A binder for this site on the DUF7700 domain-containing protein from Nocardiaceae faced a mixed surface. Nonpolar side chains from the target's helices and strands lay among loops bearing acidic groups, arginine and backbone hydrogen-bonding partners. The problem was to cover the greasy parts without stripping water from polar groups and leaving them unpaired.

Target sequence: MLDDHVHPYRLGIPFDVMPVPVVPEHCVSLDAGPIRFTVESRTLTNDIMMRGLADAGMATPDPEYVASLDLDDSGMSLHVSGVADGLEYLRFDCFESEPHYHYIDHARGVNTVVRIDDVAEPDPAEWAIARMESRLPEMLEQAGASELAAVVRARWTEVEPAIAPVAELLRGNRR

Starting binder, an 80-residue helical miniprotein: MRRRKRGQLHLLVLHFYQINELRFAKSLEEMEEKYEEFLEQLERIFEEWEVEEESRERAMKESEKIYEELREELERKLRR

Co-folded model of the target and the binder:
Amino acid sequence: MLDDHVHPYRLGIPFDVMPVPVVPEHCVSLDAGPIRFTVESRTLTNDIMMRGLADAGMATPDPEYVASLDLDDSGMSLHVSGVADGLEYLRFDCFESEPHYHYIDHARGVNTVVRIDDVAEPDPAEWAIARMESRLPEMLEQAGASELAAVVRARWTEVEPAIAPVAELLRGNRR
Amino acid sequence: MRRRKRGQLHLLVLHFYQINELRFAKSLEEMEEKYEEFLEQLERIFEEWEVEEESRERAMKESEKIYEELREELERKLRR
Repeated sequence: MLDDHVHPYRLGIPFDVMPVPVVPEHCVSLDAGPIRFTVESRTLTNDIMMRGLADAGMATPDPEYVASLDLDDSGMSLHVSGVADGLEYLRFDCFESEPHYHYIDHARGVNTVVRIDDVAEPDPAEWAIARMESRLPEMLEQAGASELAAVVRARWTEVEPAIAPVAELLRGNRR
Repeated sequence: MRRRKRGQLHLLVLHFYQINELRFAKSLEEMEEKYEEFLEQLERIFEEWEVEEESRERAMKESEKIYEELREELERKLRR
């Protein structure tokens, strides 16, 4: 296609920093052929984000300003990784306050954050599950993982059966 | 105070993580170009996530403060 003049459309907000790493103790993983699904119970607060900046030796905003952001969100996250490389390509943060998802493009070093419209999609977990069922290869392509996407398409019969148990985990059926 | 979605401000923190990547710029020109790109991105955050005007002003002020700090560091390195 030769008609793209200048990035005429960009989905989401692309950041040059990768998402906050998982907390392994809060994760359950299921391998499905080429894909590893990981479900994590997450909490995101001002202290967690500030600790990340300080630990990295980064210039930080005024502490009073950071405190005023009042970050306090939680929920279940669905992570999609390649089994062969161990890299995370998609993350669905089905958070209570600010549900969103990530395309993680390792080759470009870009973490693109996209809002889940919680009016149109009042149940972000169910939305994420539907995305896995109908759009997983396309989303992997969006994340720059075209080779993995092709493998997922070719081995869909290995991937699809895992979505139901992943959905049960994502729905938070334990205290 | 009227409750708003608290998590709408996650992206502001990510923006500050991203601003810090400017310290790896190889020239003042590159740093300025990337900073302007990040400010355009910040405006998209304000619009798409409906950030309140007061919060936008504070985020812009904090961004400029950090940018000037990083720019001064780069200027010192380039003089050596």

Nothing here was measured: the structures and effects on binding are computed, and are presumably reasonable guesses. Each design made one swap in the baseline, the best binder up to that point.

## Design 1: W49D

The binder's W49, in helix 2, rested against the target's E98, H100 and R115. With aspartate there, predicted binding was weaker. D49 formed a salt bridge with R115, but the ring's packing disappeared, as did a backbone hydrogen bond between binder E48 and R115. An ion pair apparently could not replace a broad aromatic surface.

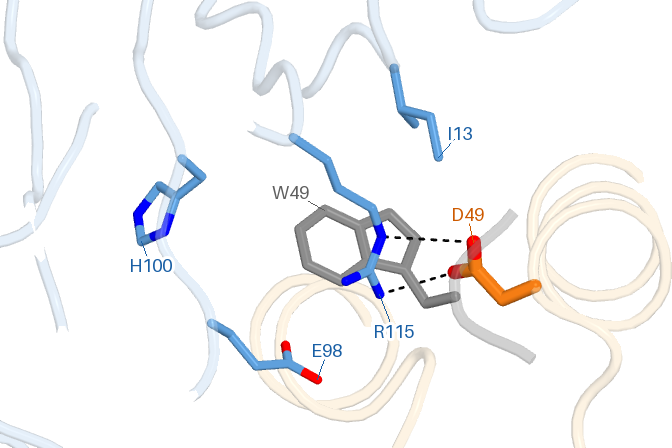
W49D, with the old side chain in gray, the new one in orange and target residues I13, E98, H100 and R115 in blue. Here and below, any dashes link polar atoms that lie close in one sampled model; the discussion ignores those that don't recur across predictions.

## Design 2: H10T

In helix 1, the binder's H10 only grazed the target's H100. Swapping it for threonine left predicted binding about the same, and the baseline stood. T10 touched target L44, while binder Y17 lost contact with target V17. The short side chain probably added too little buried surface to matter.

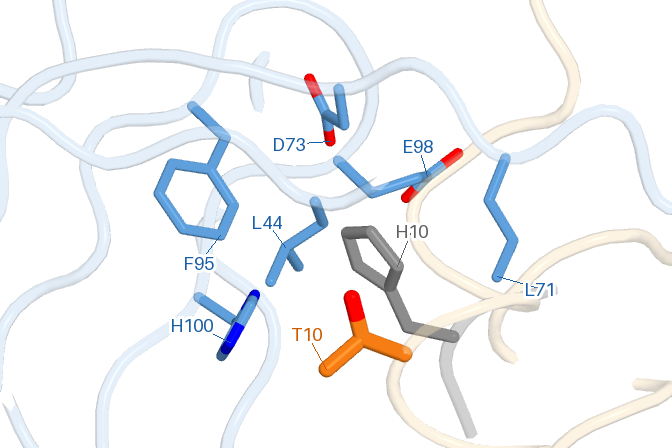
H10T, shown with target residues including L44, L71 and H100.

## Design 3: R58Q

R58, in the binder's helix 3, lay against the target's Y65. Glutamine made no appreciable difference to predicted binding and was not kept. Q58 merely brushed target Y65 and S68, suggesting that the arginine's contact had contributed little.

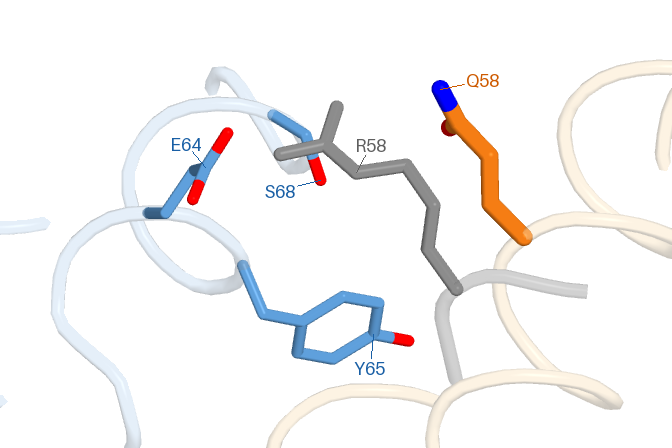
R58Q beside target E64, Y65 and S68.

## Design 4: H10M

This swap put methionine in place of binder H10, which had little contact beyond a light touch on target H100. Predicted binding was stronger, and the design became the baseline. M10 packed against the target's strand residues I13, F15 and V113. Elsewhere, binder W49 gained contact with V113, and binder R4 hydrogen-bonded to target S97. A long, flexible, nonpolar side chain seemed to reach a hydrophobic patch that histidine and threonine had both missed.

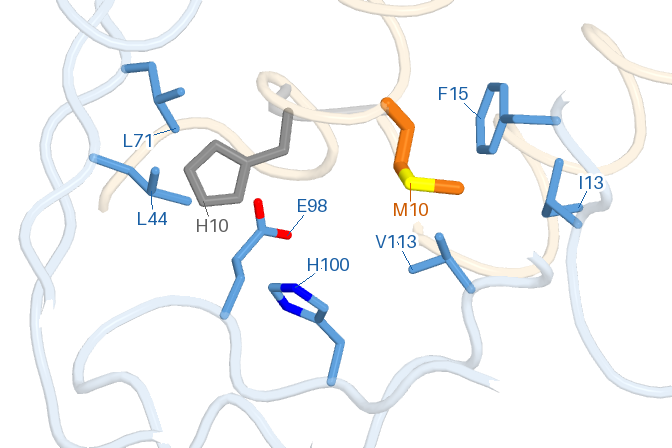
H10M among target residues including I13, F15, H100 and V113.

## Design 5: W49F

The binder's W49 now spanned target E98, H100, V113 and R115. Replacing it with phenylalanine was predicted to weaken binding. F49 kept R115 and picked up target I13, but let go of the others. Aromatic character alone was apparently insufficient, and tryptophan's larger double ring probably covered this surface better.

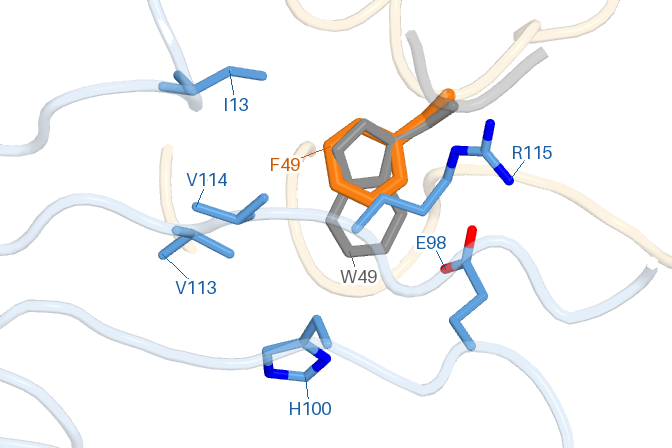
W49F with target I13, E98, H100, V113 and R115.

## Design 6: Q18N

Q18, in the binder's helix 1, packed against target F15 and D16 and made hydrogen bonds to D16, including its backbone. Shortening it to asparagine gave weaker predicted binding. N18 barely reached F15 and no longer bonded to D16. The amide was unchanged, so the likely cause was the missing methylene: hydrogen bonds require the right distance as well as the right group.

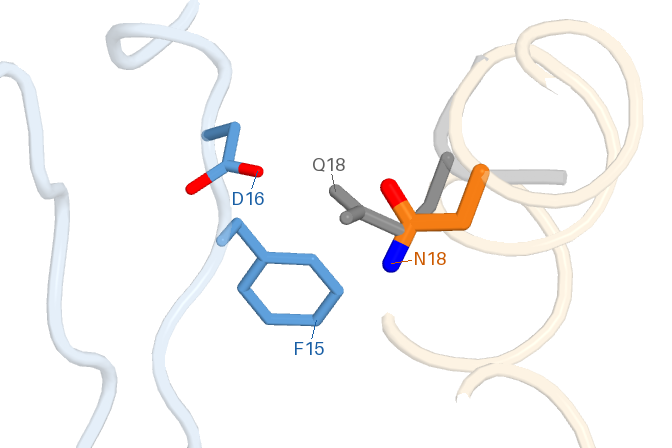
Q18N next to target F15 and D16.

## Design 7: E48L

The binder's E48, in helix 2, made a backbone hydrogen bond with target R115. With leucine in its place, predicted binding was essentially unchanged, so the swap was set aside. L48 preserved the bond, as might be expected for a contact that did not rely on the carboxylate.

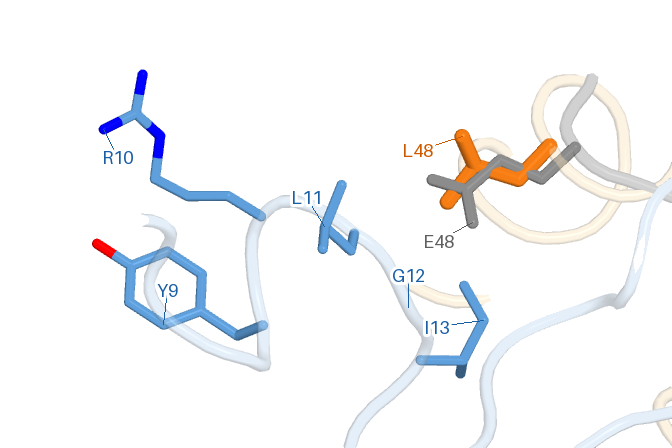
E48L near the target stretch from Y9 to I13.

## Design 8: L11Q

On helix 1, binder L11 leaned on the target's L69. The swap to glutamine was predicted to weaken binding. Q11 only skimmed target Y65 and L69, and neighboring binder L12 lost contact with target M49. A polar amide was probably a poor partner for this nonpolar helical surface.

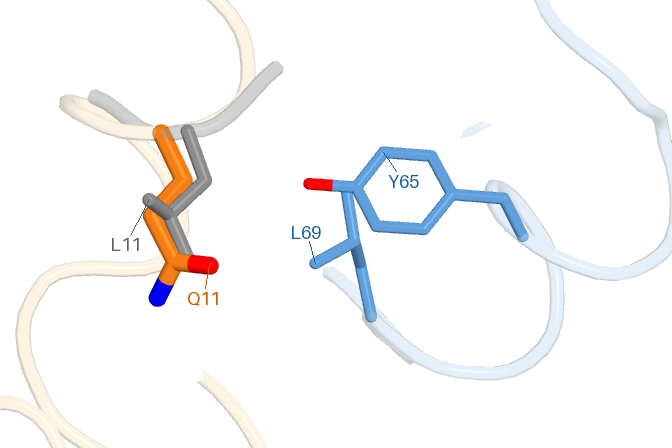
L11Q facing target Y65 and L69.

## Design 9: R6L

R6 sat in the loop before the binder's helix 1 and scarcely touched target E98. When it became leucine, predicted binding was far weaker. L6 made only glancing contact with target D70, L71 and E98, and binder Q18 lost a hydrogen bond to target D16. Removing a positive charge near acidic residues may have mattered, but the contacts did not explain so large an effect.

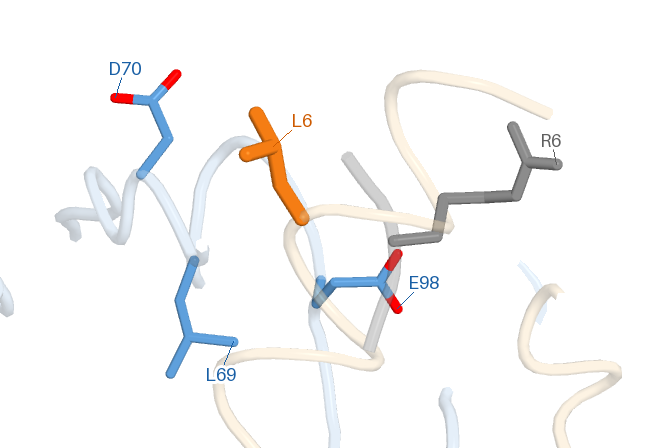
R6L with target L69, D70 and E98.

## Design 10: R44D

From helix 2, the binder's R44 hydrogen-bonded to the backbone of target R10 and G12 and packed against I13. Reversing the charge with aspartate led to weaker predicted binding. D44 gained a salt bridge with R10 but gave up the original contacts. Arginine can donate hydrogen bonds to backbone carbonyls and pack with its long stem, which apparently outweighed a simple charge match.

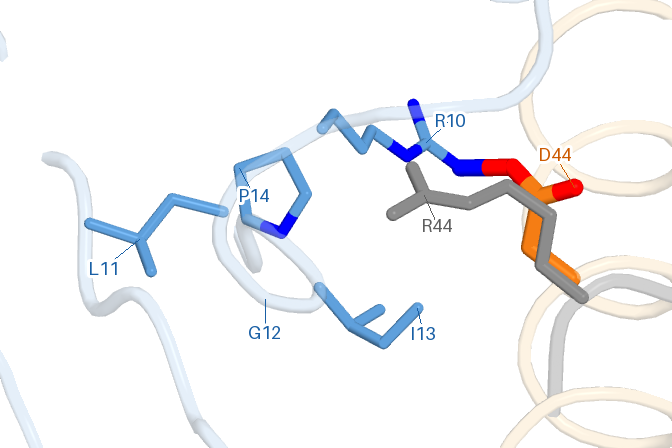
R44D alongside target R10, G12, I13 and P14.

## Design 11: E62L

The binder's E62, in helix 3, touched target Y65 and lay near the like-charged target D62. Predicted binding weakened when leucine replaced it. L62 retained Y65 and removed the charge pairing, but binder L9 and L11 lost their contacts with target L71 and L69, respectively. Those distant losses may have outweighed any relief of repulsion, though the local contacts offered no clear cause.

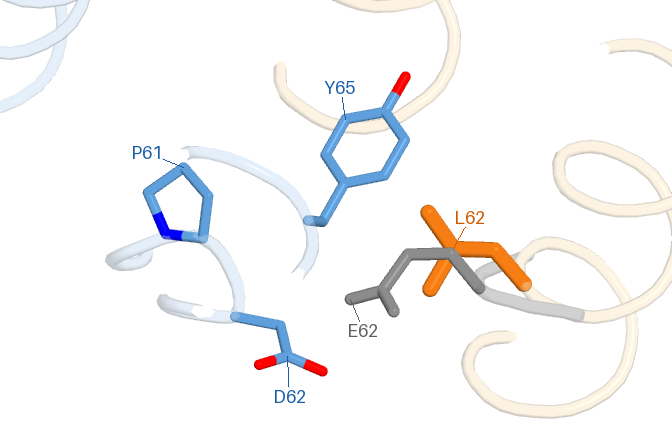
E62L near target P61, D62 and Y65.

## Design 12: Y17Q

Y17, on the binder's helix 1, packed against target V17 and L53. Glutamine here was predicted to strengthen binding, and this design became the baseline, retaining M10. Q17 contacted target F15, D16 and V17 and hydrogen-bonded to the backbone of D16. Meanwhile, binder V13 gained target V17, and binder F16 gained target L53 and M58, although some packing was lost, including binder L11 against target L69. The slimmer amide probably satisfied a backbone group while leaving room for its nonpolar neighbors.

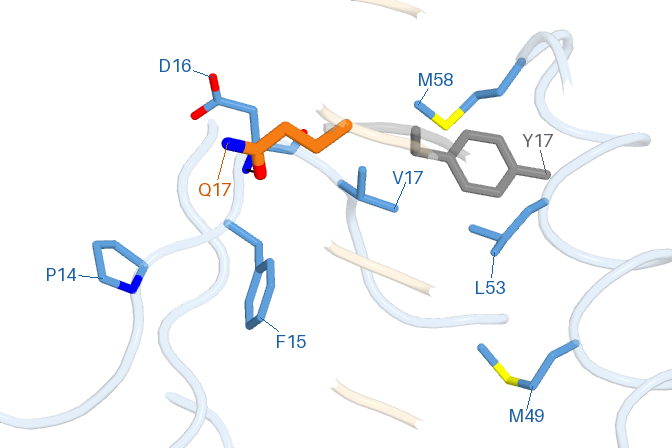
Y17Q with target residues including F15, D16, V17 and L53.

## Design 13: G7R

G7, in the loop leading into the binder's helix 1, made a backbone hydrogen bond with target E98. Introducing arginine made predicted binding far weaker. R7 kept that bond and formed a salt bridge with target D118, but also approached the positive R115 of the target. The binder shifted, and its K5, Q8 and L9 lost contacts with target S68, L69 and L44, respectively. Glycine's small size or backbone freedom may have been needed to seat this loop.

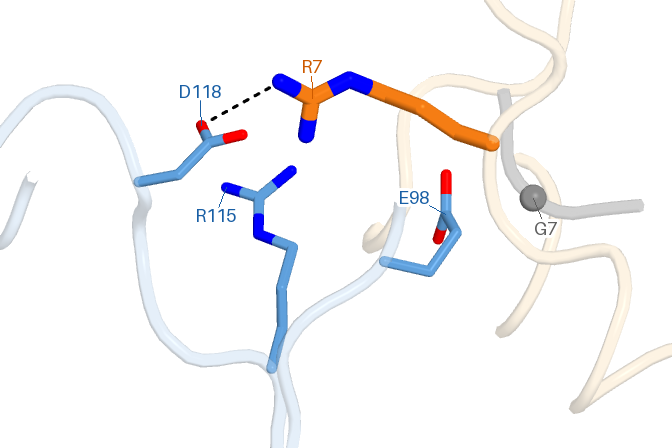
G7R with target E98, R115 and D118.

## Design 14: W49F

Phenylalanine was tried again at binder position 49, now with Q17 present, where tryptophan still covered target E98, H100, V113 and R115. Once more, predicted binding was weaker. F49 touched target I13, E98 and R115 but missed H100 and V113. Both were also lost in the earlier version, supporting the inference that ring size mattered.

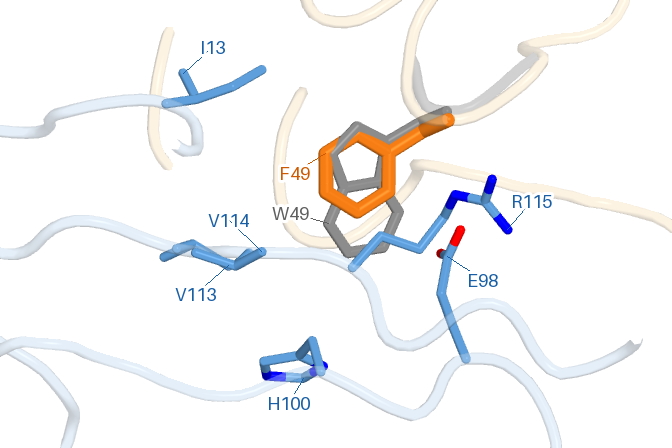
W49F in the Q17 binder, with target I13, E98, H100, V113 and R115.

## Design 15: I45K

The binder's I45, in helix 2, packed against target I13 and F15. The lysine swap was predicted to weaken binding greatly. K45 kept I13 and hydrogen-bonded to the backbone of target P14, but lost F15. The binder moved on the target, and its M10 also lost F15. A charged group beside this hydrophobic patch probably disrupted the surrounding packing.

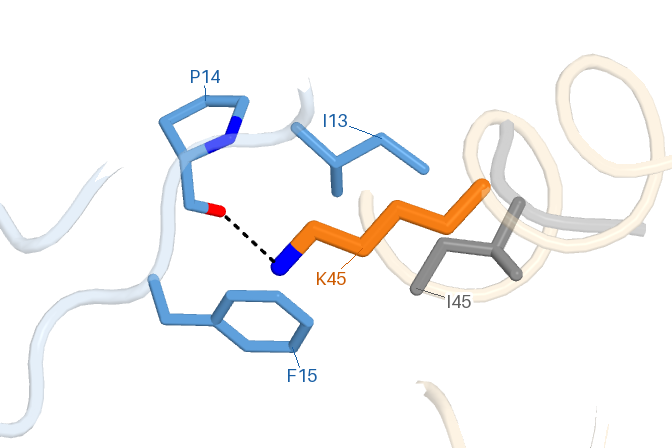
I45K with target I13, P14 and F15, the old binder overlaid on the new pose.

The best binder overall was design 12, carrying H10M/Y17Q. Its predicted binding was far stronger than that of the starting binder, and its interface was modelled with confidence.

Final sequence: MRRRKRGQLMLLVLHFQQINELRFAKSLEEMEEKYEEFLEQLERIFEEWEVEEESRERAMKESEKIYEELREELERKLRR

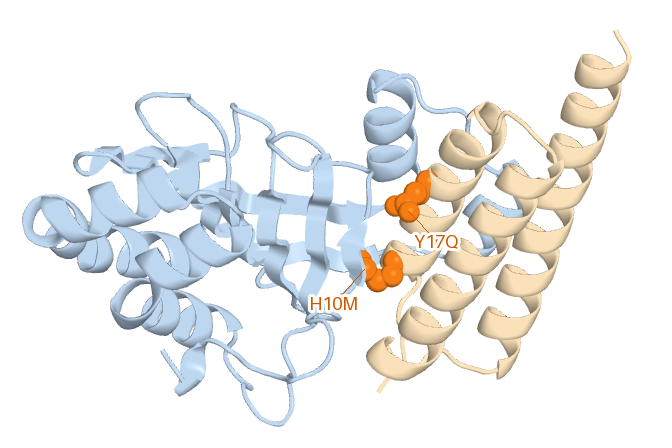
The final complex, with the target in pale blue, the binder in pale orange and the side chains changed by H10M/Y17Q as orange spheres.

The predictions favored nonpolar side chains over the target's I13, F15 and V113 patch: a long methionine at binder position 10 and isoleucine at 45. Beside them, position 49 favored tryptophan, broad enough to span target E98, H100, V113 and R115. In the final model, binder L9, L12 and F16 covered the target's nonpolar helical residues, although these positions were never varied.

At the polar margins, the predictions favored side chains able to reach the target's backbone: glutamine at binder position 17 and arginine at 44. Binder Q18 and L11 were preferred over their replacements, but that was before Y17Q, and neither was a prominent contact afterward. The binder's R6, G7 and E62 were best left alone, while positions 48 and 58 tolerated the swaps tried.

The changes to avoid, by these predictions, were a charge in the hydrophobic patch, a smaller side chain at binder position 49, bulk at position 7, and any trade of established packing or hydrogen bonds for a lone salt bridge.